A nanobody series against Activator of Hsp90 ATPase homolog 1-like protein

The target, Activator of Hsp90 ATPase homolog 1-like protein from Paraburkholderia: MEMTYASCTVGVTAGVADGNLVASVRIYWPSNEDAAMQTYEFEVPGNFLDEKEAIVFGTEWAKEWIDEHCV

The starting nanobody: EVQLVESGGGLVQAGGSLRLSCAASGFTFSSYSMGWYRQAPGKQRVVVASISSRGKALYPDSVKGRFTISRDNAKNTVYLQMNSLKPEDTAVYYCAKWDAYNPSDIHWGQGTQVTVSS

Here is the predicted structure of the unmutated complex.
């Protein structure tokens, strides 16, 4: 799932890490005008019961993270 | 050093309520996202609530509408109000702090036991 939020592109997928269902979040951060677009990848710390919960939670978590780390 | 100390767990009947507290120290509390996780016997530790430094709360569907996370920055404390408790909510509940630059790097408390009897 990809979307635009606050001039960032957010991709969220449900994945498996160490046998646990996780939300994998990728954020394409607009960088300065001279550099390649910054990317930030992480797993939302939490295990979920199904993929829908992982994607919804990860998406909302990413929006809040962008708000905290972007002006 | 970061310290997270949970309290408020106990034994409660189904349909009841509990309020958990997590006293935090060793970091600038108001600048960090905080959360609650739980781990039932034989199961993996799962997220049940998060709250951003700005106060936005997130919940998985399994607890939405029953659990409320809140924070009091003046007391360096995060809370979890648990209502309409069910036996399946029985678990050790952990307070968590996310790192500001690597959110996969989580600091955990020692946990507090919640037991819900039918």
């Amino acid at each position: 799932m990809e979307m635009t939020y606050a001039s960032c592109t957010v991709g969220v997928t449900a994945g498996v890490a160490d046998g646990n269902l996780v939300a994998s979040v990728r954020i394409y951060w607009p960088s300065n005008e001279d550099a390649a677009m910054q990317t930030y990848e992480f797993e939302v710390p939490g295990n979920f019961l199904d993929e829908k919960e992982a994607i919804v939670f990860g998406t909302e978590w990413a929006k809040e993270w962008i708000d905290e780390h972007c002006v | 050093e970061v310290q997270l100390v949970e309290s408020g767990g106990g034994l409660v009947q189904a349909g009841g309520s509990l309020r958990l507290s997590c006293a935090a120290s060793g970091f600038t509390f108001s600048s960090y996202s905080m959360g609650w996780y739980r781990q039932a016997p034989g199961k993996q530790r799962v997220v049940v609530a998060s709250i951003s430094s700005r106060g936005k709360a997130l919940y998985p569907d399994s607890v939405k509408g029953r659990f409320t996370i809140s924070r009091d920055n003046a007391k360096n404390t995060v809370y979890l109000q648990m209502n309409s408790l069910k036996p399946e909510d029985t678990a050790v509940y952990y307070c968590a702090k996310w790192d500001a630059y690597n959110p996969s790097d989580i600091h955990w408390g020692q946990g507090t036991q919640v037991t819900v009897s039918s």

The site combines helical aromatics (Phe57, Trp61, Trp65, His69), an acidic stretch (Glu60, Glu64, Asp67, Glu68), strand residues such as Tyr40 and Phe42, and a loop from Pro45 to Leu49. The nanobody meets it with both its framework and its CDR loops. Numbering is sequential along each chain, not by an antibody scheme.

All structures and outcomes here are computed; none of these nanobodies has been made or assayed. Replacements are always in the binder, and each design is compared with the parent sequence, the best so far.

Replacing Leu58 with Gly in CDR2 gives a design that ranks lower. Leucine rests against the target's Phe57, Glu60 and Trp61, and glycine probably leaves that largely hydrophobic patch uncovered, although the variant cannot be placed reliably.

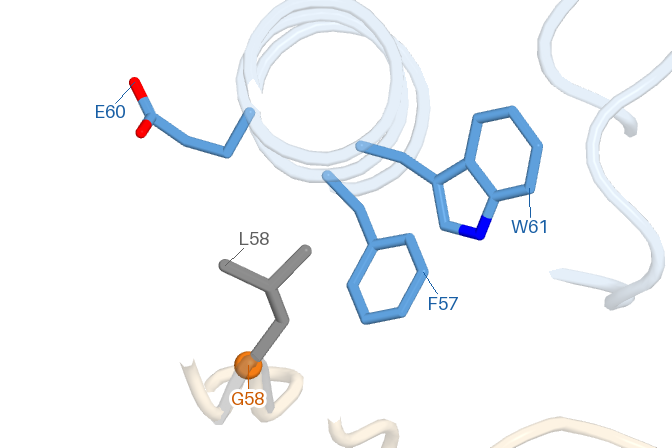
Leu58 to Gly, overlaid on the parent's pose, with the old side chain gray, the new residue orange and target Phe57, Glu60 and Trp61 blue. Here and below, any dashes link polar atoms that lie close in one sampled model; the discussion ignores those that don't recur across predictions.

Ala100 to Tyr, in CDR3, ranks about level. Its backbone hydrogen bond moves from target His69 to Tyr40, and the ring meets Trp61, Glu64 and Trp65. CDR2 meanwhile loses contacts with target Glu64 and Glu68, which may cancel the gain.

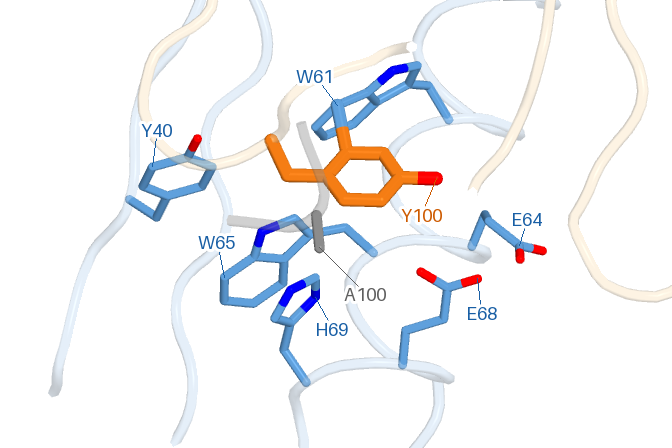
Ala100 to Tyr near target Tyr40, Trp61, Glu64 and Trp65, with the parent overlaid on the new pose.

Together, Ser50 to Leu and Ser53 to Phe in CDR2 leave the ranking essentially unchanged. Leucine reaches target Phe57, which serine only grazes, while phenylalanine exchanges hydrogen bonds to target Glu68 for simple contact. The pose also shifts, blurring each replacement's role.

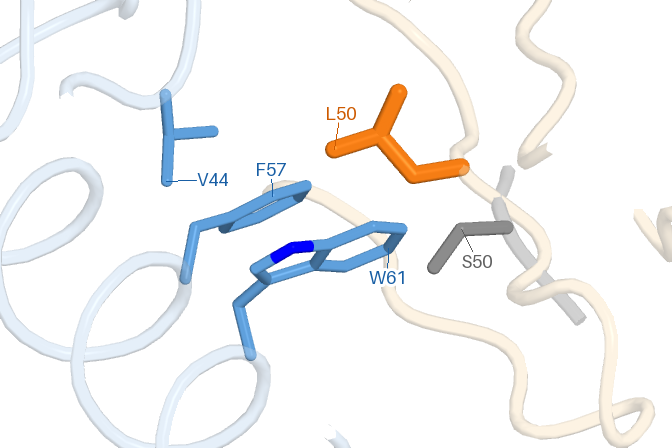
Ser50 to Leu beside target Val44, Phe57 and Trp61.

With Arg54 to His in CDR2 and Ile106 to Trp in CDR3, the design ranks lower. In the parent, arginine hydrogen-bonds to the backbone of target Asp67, and isoleucine touches target Pro45. Histidine may be too short or tryptophan too bulky, but no dependable structure tells us which.

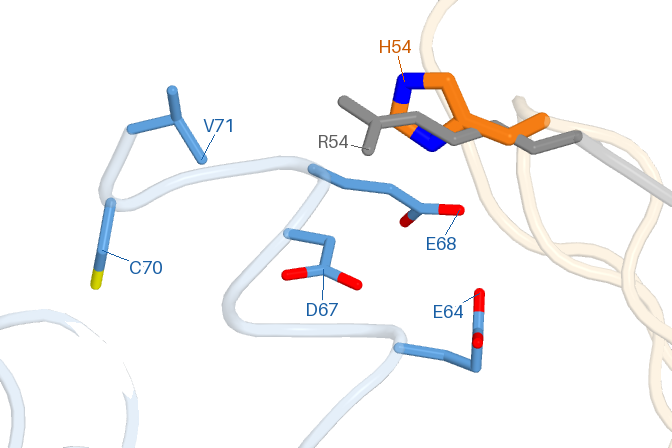
Arg54 to His near target Glu64, Asp67 and Glu68.

Pro103 to Ile, in CDR3, ranks alongside the parent sequence. Proline sits against target Phe42 and Trp61. Another modest aliphatic side chain could plausibly do likewise, though the new pose is uncertain.

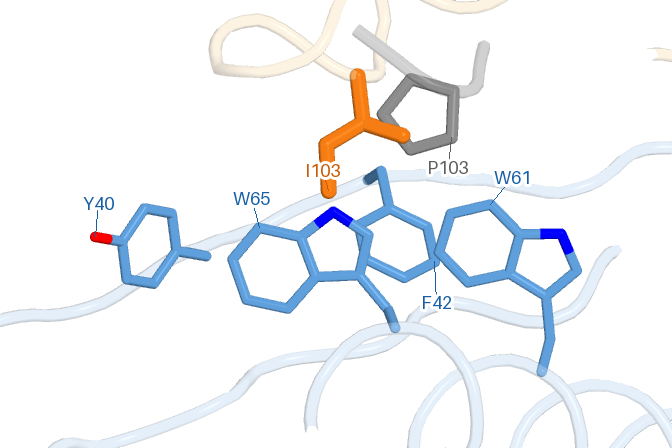
Pro103 to Ile among target Tyr40, Phe42, Trp61 and Trp65.

Pairing Tyr101 to Phe with Ile106 to Leu, both in CDR3, makes little difference to the ranking. Tyrosine only brushes target Tyr40, whereas phenylalanine forms a backbone hydrogen bond to it and touches Glu68 and His69. Leucine keeps the contact with target Pro45. Why the added contacts bring no benefit is unclear.

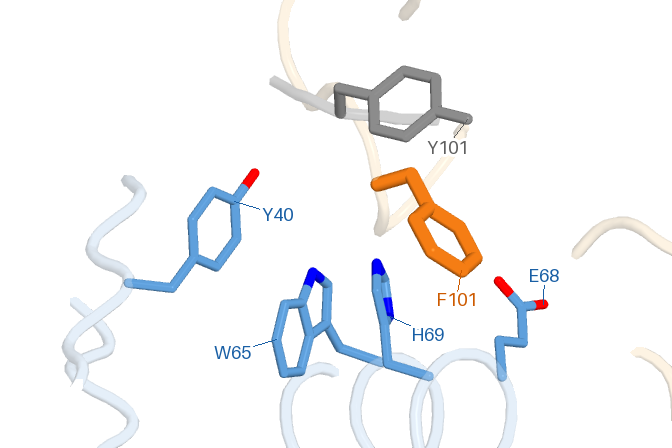
Tyr101 to Phe with target Tyr40, Trp65, Glu68 and His69.

A design carrying Ser52 to Lys and Ser53 to Lys ranks about the same. Hydrogen bonds to target Glu64 and Glu68 give way to salt bridges with Glu60 and Glu68. The charges suit this acidic surface, but binder Arg54, Lys56 and Leu58 all lose contacts, perhaps offsetting them.

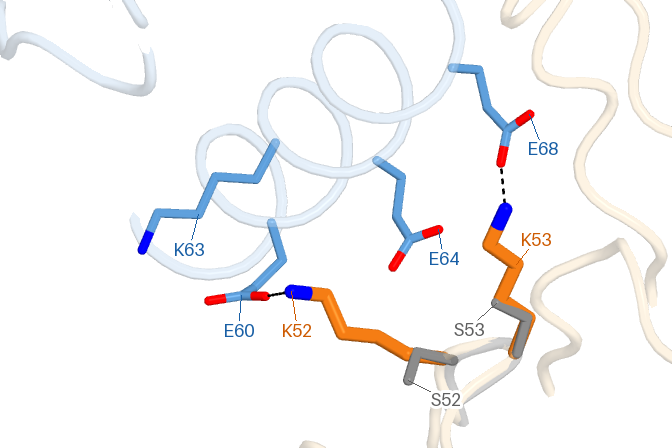
Ser52 to Lys and Ser53 to Lys near target Glu60, Glu64 and Glu68, with the parent overlaid on the new pose.

Ser31 to Asp, in CDR1, ranks roughly even. Neither residue touches the target consistently, which probably explains the tolerance, although binder Pro60 loses contact with target Phe57.

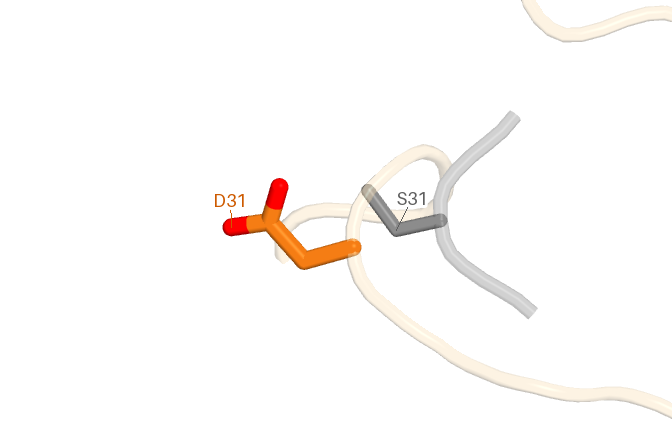
Ser31 to Asp, with no target residue near enough to draw.

Combining Arg54 to Gln with Ala100 to Ser ranks far higher, and this design succeeds the starting nanobody as the parent sequence. Position 54 moves from target Asp67 to Glu68. Alanine offers only a backbone hydrogen bond to target His69; serine bonds to His69 through its hydroxyl and to target Trp65 through its backbone. That anchoring may help, but neither replacement is isolated. Binder Ser52 also takes over from Ser53 in bonding to target Glu68.

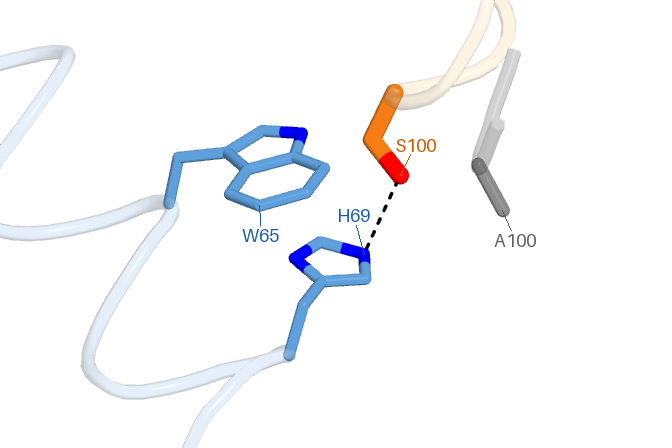
Ala100 to Ser beside target Trp65 and His69.

Pro103 to Trp ranks far lower. Proline now nestles among target Phe42, Pro45 and Trp61, and the variant has no trustworthy pose. Since the earlier parent tolerates isoleucine, excess bulk is a likelier cause than the loss of proline's rigidity.

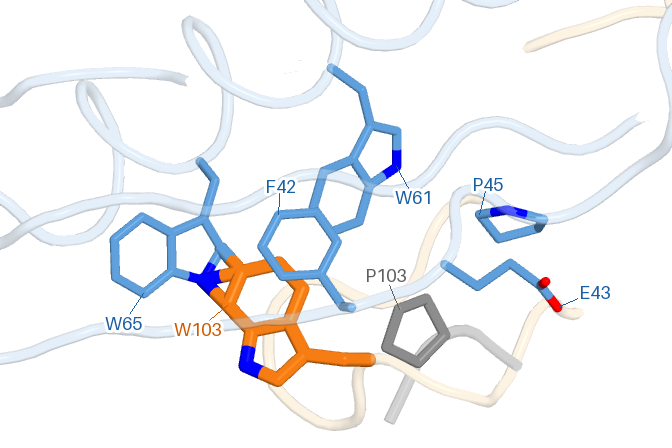
Pro103 to Trp near target Phe42, Pro45 and Trp61.

Ser50 to Pro with Tyr101 to Gln also ranks far lower. Serine merely skims target Phe57, but tyrosine in this parent lies against target Tyr40, Trp65 and His69. Glutamine may forfeit that aromatic contact, or proline may distort the backbone; the modelled complex is too uncertain to say.

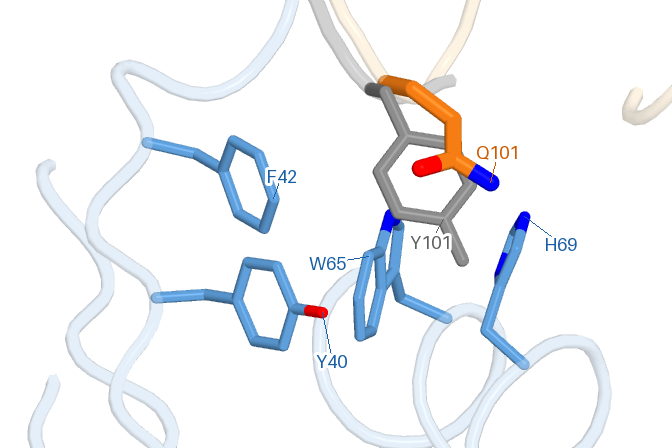
Tyr101 to Gln, overlaid on the parent's pose, with target Tyr40, Phe42, Trp65 and His69.

On its own, Ser50 to Thr ranks higher and is carried forward. The extra methyl group appears to turn a glancing touch on target Phe57 into real packing. Leucine also reaches that ring, but with a second replacement, a shifted pose and no net gain. Framework contacts adjust too, with binder Gln44 gaining a hydrogen bond to the backbone of target Leu21.

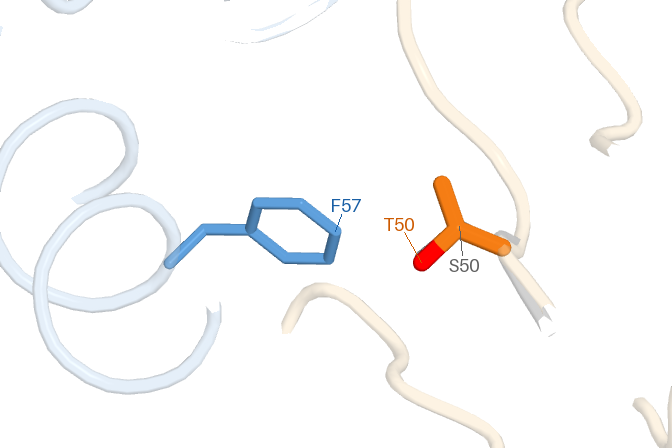
Ser50 to Thr beside target Phe57.

With Gln54 to Arg and Tyr101 to Trp, the design ranks higher and becomes the parent sequence. Where glutamine touches only target Glu68, the restored arginine adds salt bridges to Glu64 and Asp67. Tryptophan keeps tyrosine's contacts with target Tyr40, Trp65 and His69 and adds a hydrogen bond to His69. Both suit their surroundings, and either could be responsible.

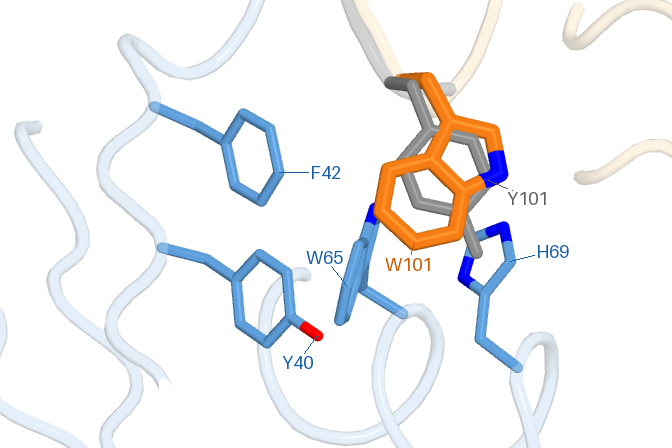
Tyr101 to Trp among target Tyr40, Phe42, Trp65 and His69.

Ser100 to Arg ranks lower. Arginine's backbone bonds to target Trp65 and His69, but serine's side-chain hydrogen bond to His69 is gone. Contacts gained elsewhere do not compensate, suggesting that the small hydroxyl matters.

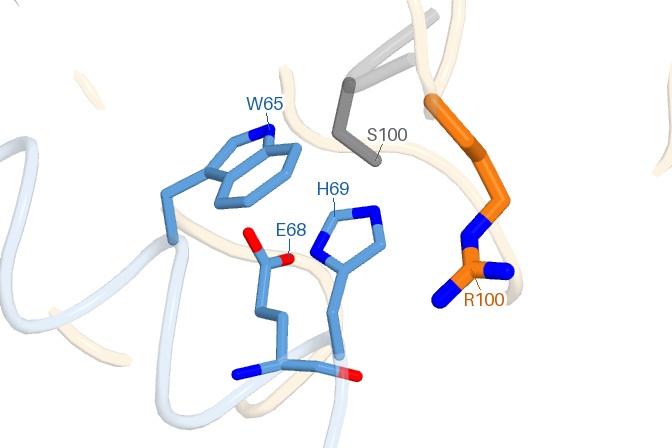
Ser100 to Arg near target Trp65, Glu68 and His69.

Joining Leu58 to Tyr with Ser100 to Asp yields a design that ranks far lower. Tyrosine keeps target Phe57 but loses Glu60 and Trp61. Aspartate loses the bond to target His69 and brings negative charge toward an acidic surface. Framework bonds to target Leu21 and Asn47 also disappear, so the cause may be shared.

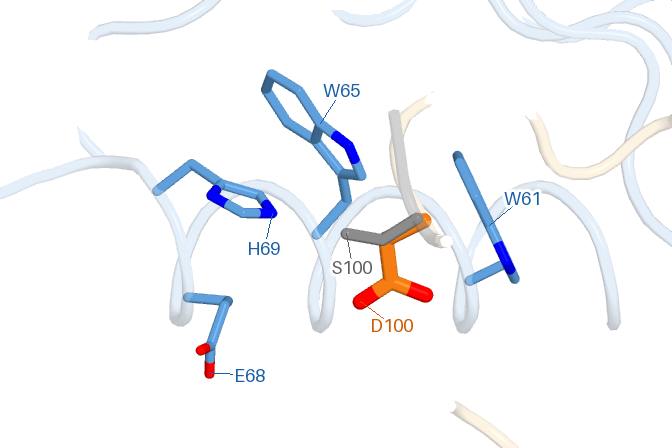
Ser100 to Asp with target Trp61, Trp65, Glu68 and His69.

Lys56 to Thr in CDR2, together with Trp98 to Phe in CDR3, ranks far lower. Local contacts do not explain this: threonine stays on target Glu64 and adds a hydrogen bond, while phenylalanine stays on target Pro45. The cost may lie in the framework, where binder Tyr37, Gln44 and Arg45 lose hydrogen bonds to the target backbone and binder Asp61 approaches the like-charged target Glu53.

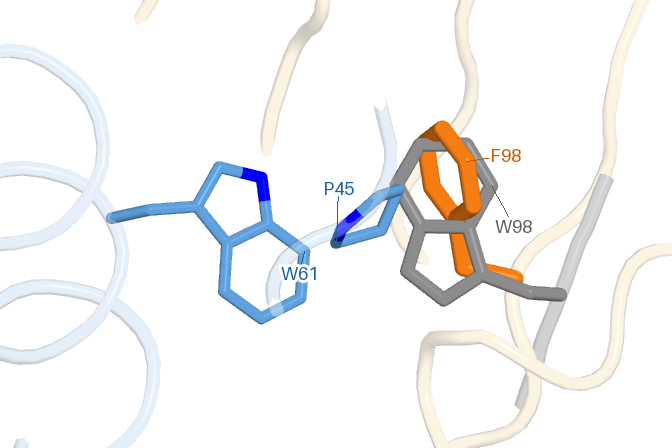
Trp98 to Phe beside target Pro45 and Trp61.

The best design differs from the start by Ser50 to Thr, Ala100 to Ser and Tyr101 to Trp. It ranks far higher than the start, and its interface is predicted with confidence.

Its sequence: EVQLVESGGGLVQAGGSLRLSCAASGFTFSSYSMGWYRQAPGKQRVVVATISSRGKALYPDSVKGRFTISRDNAKNTVYLQMNSLKPEDTAVYYCAKWDSWNPSDIHWGQGTQVTVSS

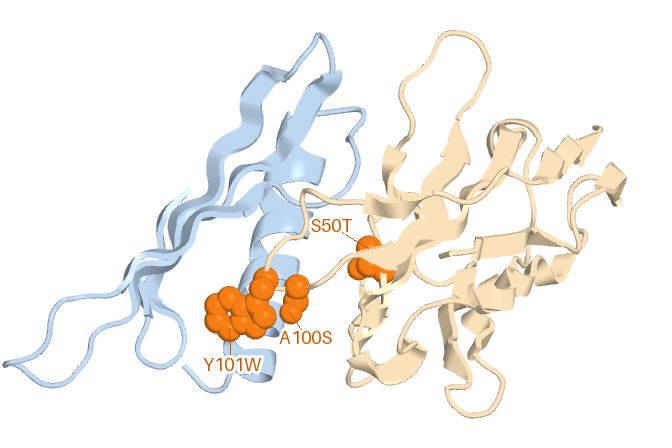
The whole final complex, with the target pale blue, the binder pale orange and side chains that differ from the start as orange spheres.

The predictions favor a binder that holds several parts of this site at once. Framework Tyr37 and Gln44 through Val47 line the target's Pro45 to Leu49 loop, partly through backbone hydrogen bonds, while binder Trp98 and Ile106 cover target Pro45. Against the target's aromatics, they favor a small branched threonine at 50, leucine at 58, serine's hydroxyl at 100, a large aromatic at 101 and a compact nonpolar residue at 103. Facing the acidic stretch, the best design keeps serines at 52 and 53 and basic residues at 54 and 56, though further lysines bring no predicted gain.

The predictions disfavor glycine at 58, arginine in place of serine at 100 and tryptophan at 103. Pro50, His54, Thr56, Tyr58, Phe98, Asp100, Gln101 and Trp106 in the binder also warrant caution, though each ranks lower only as part of a pair.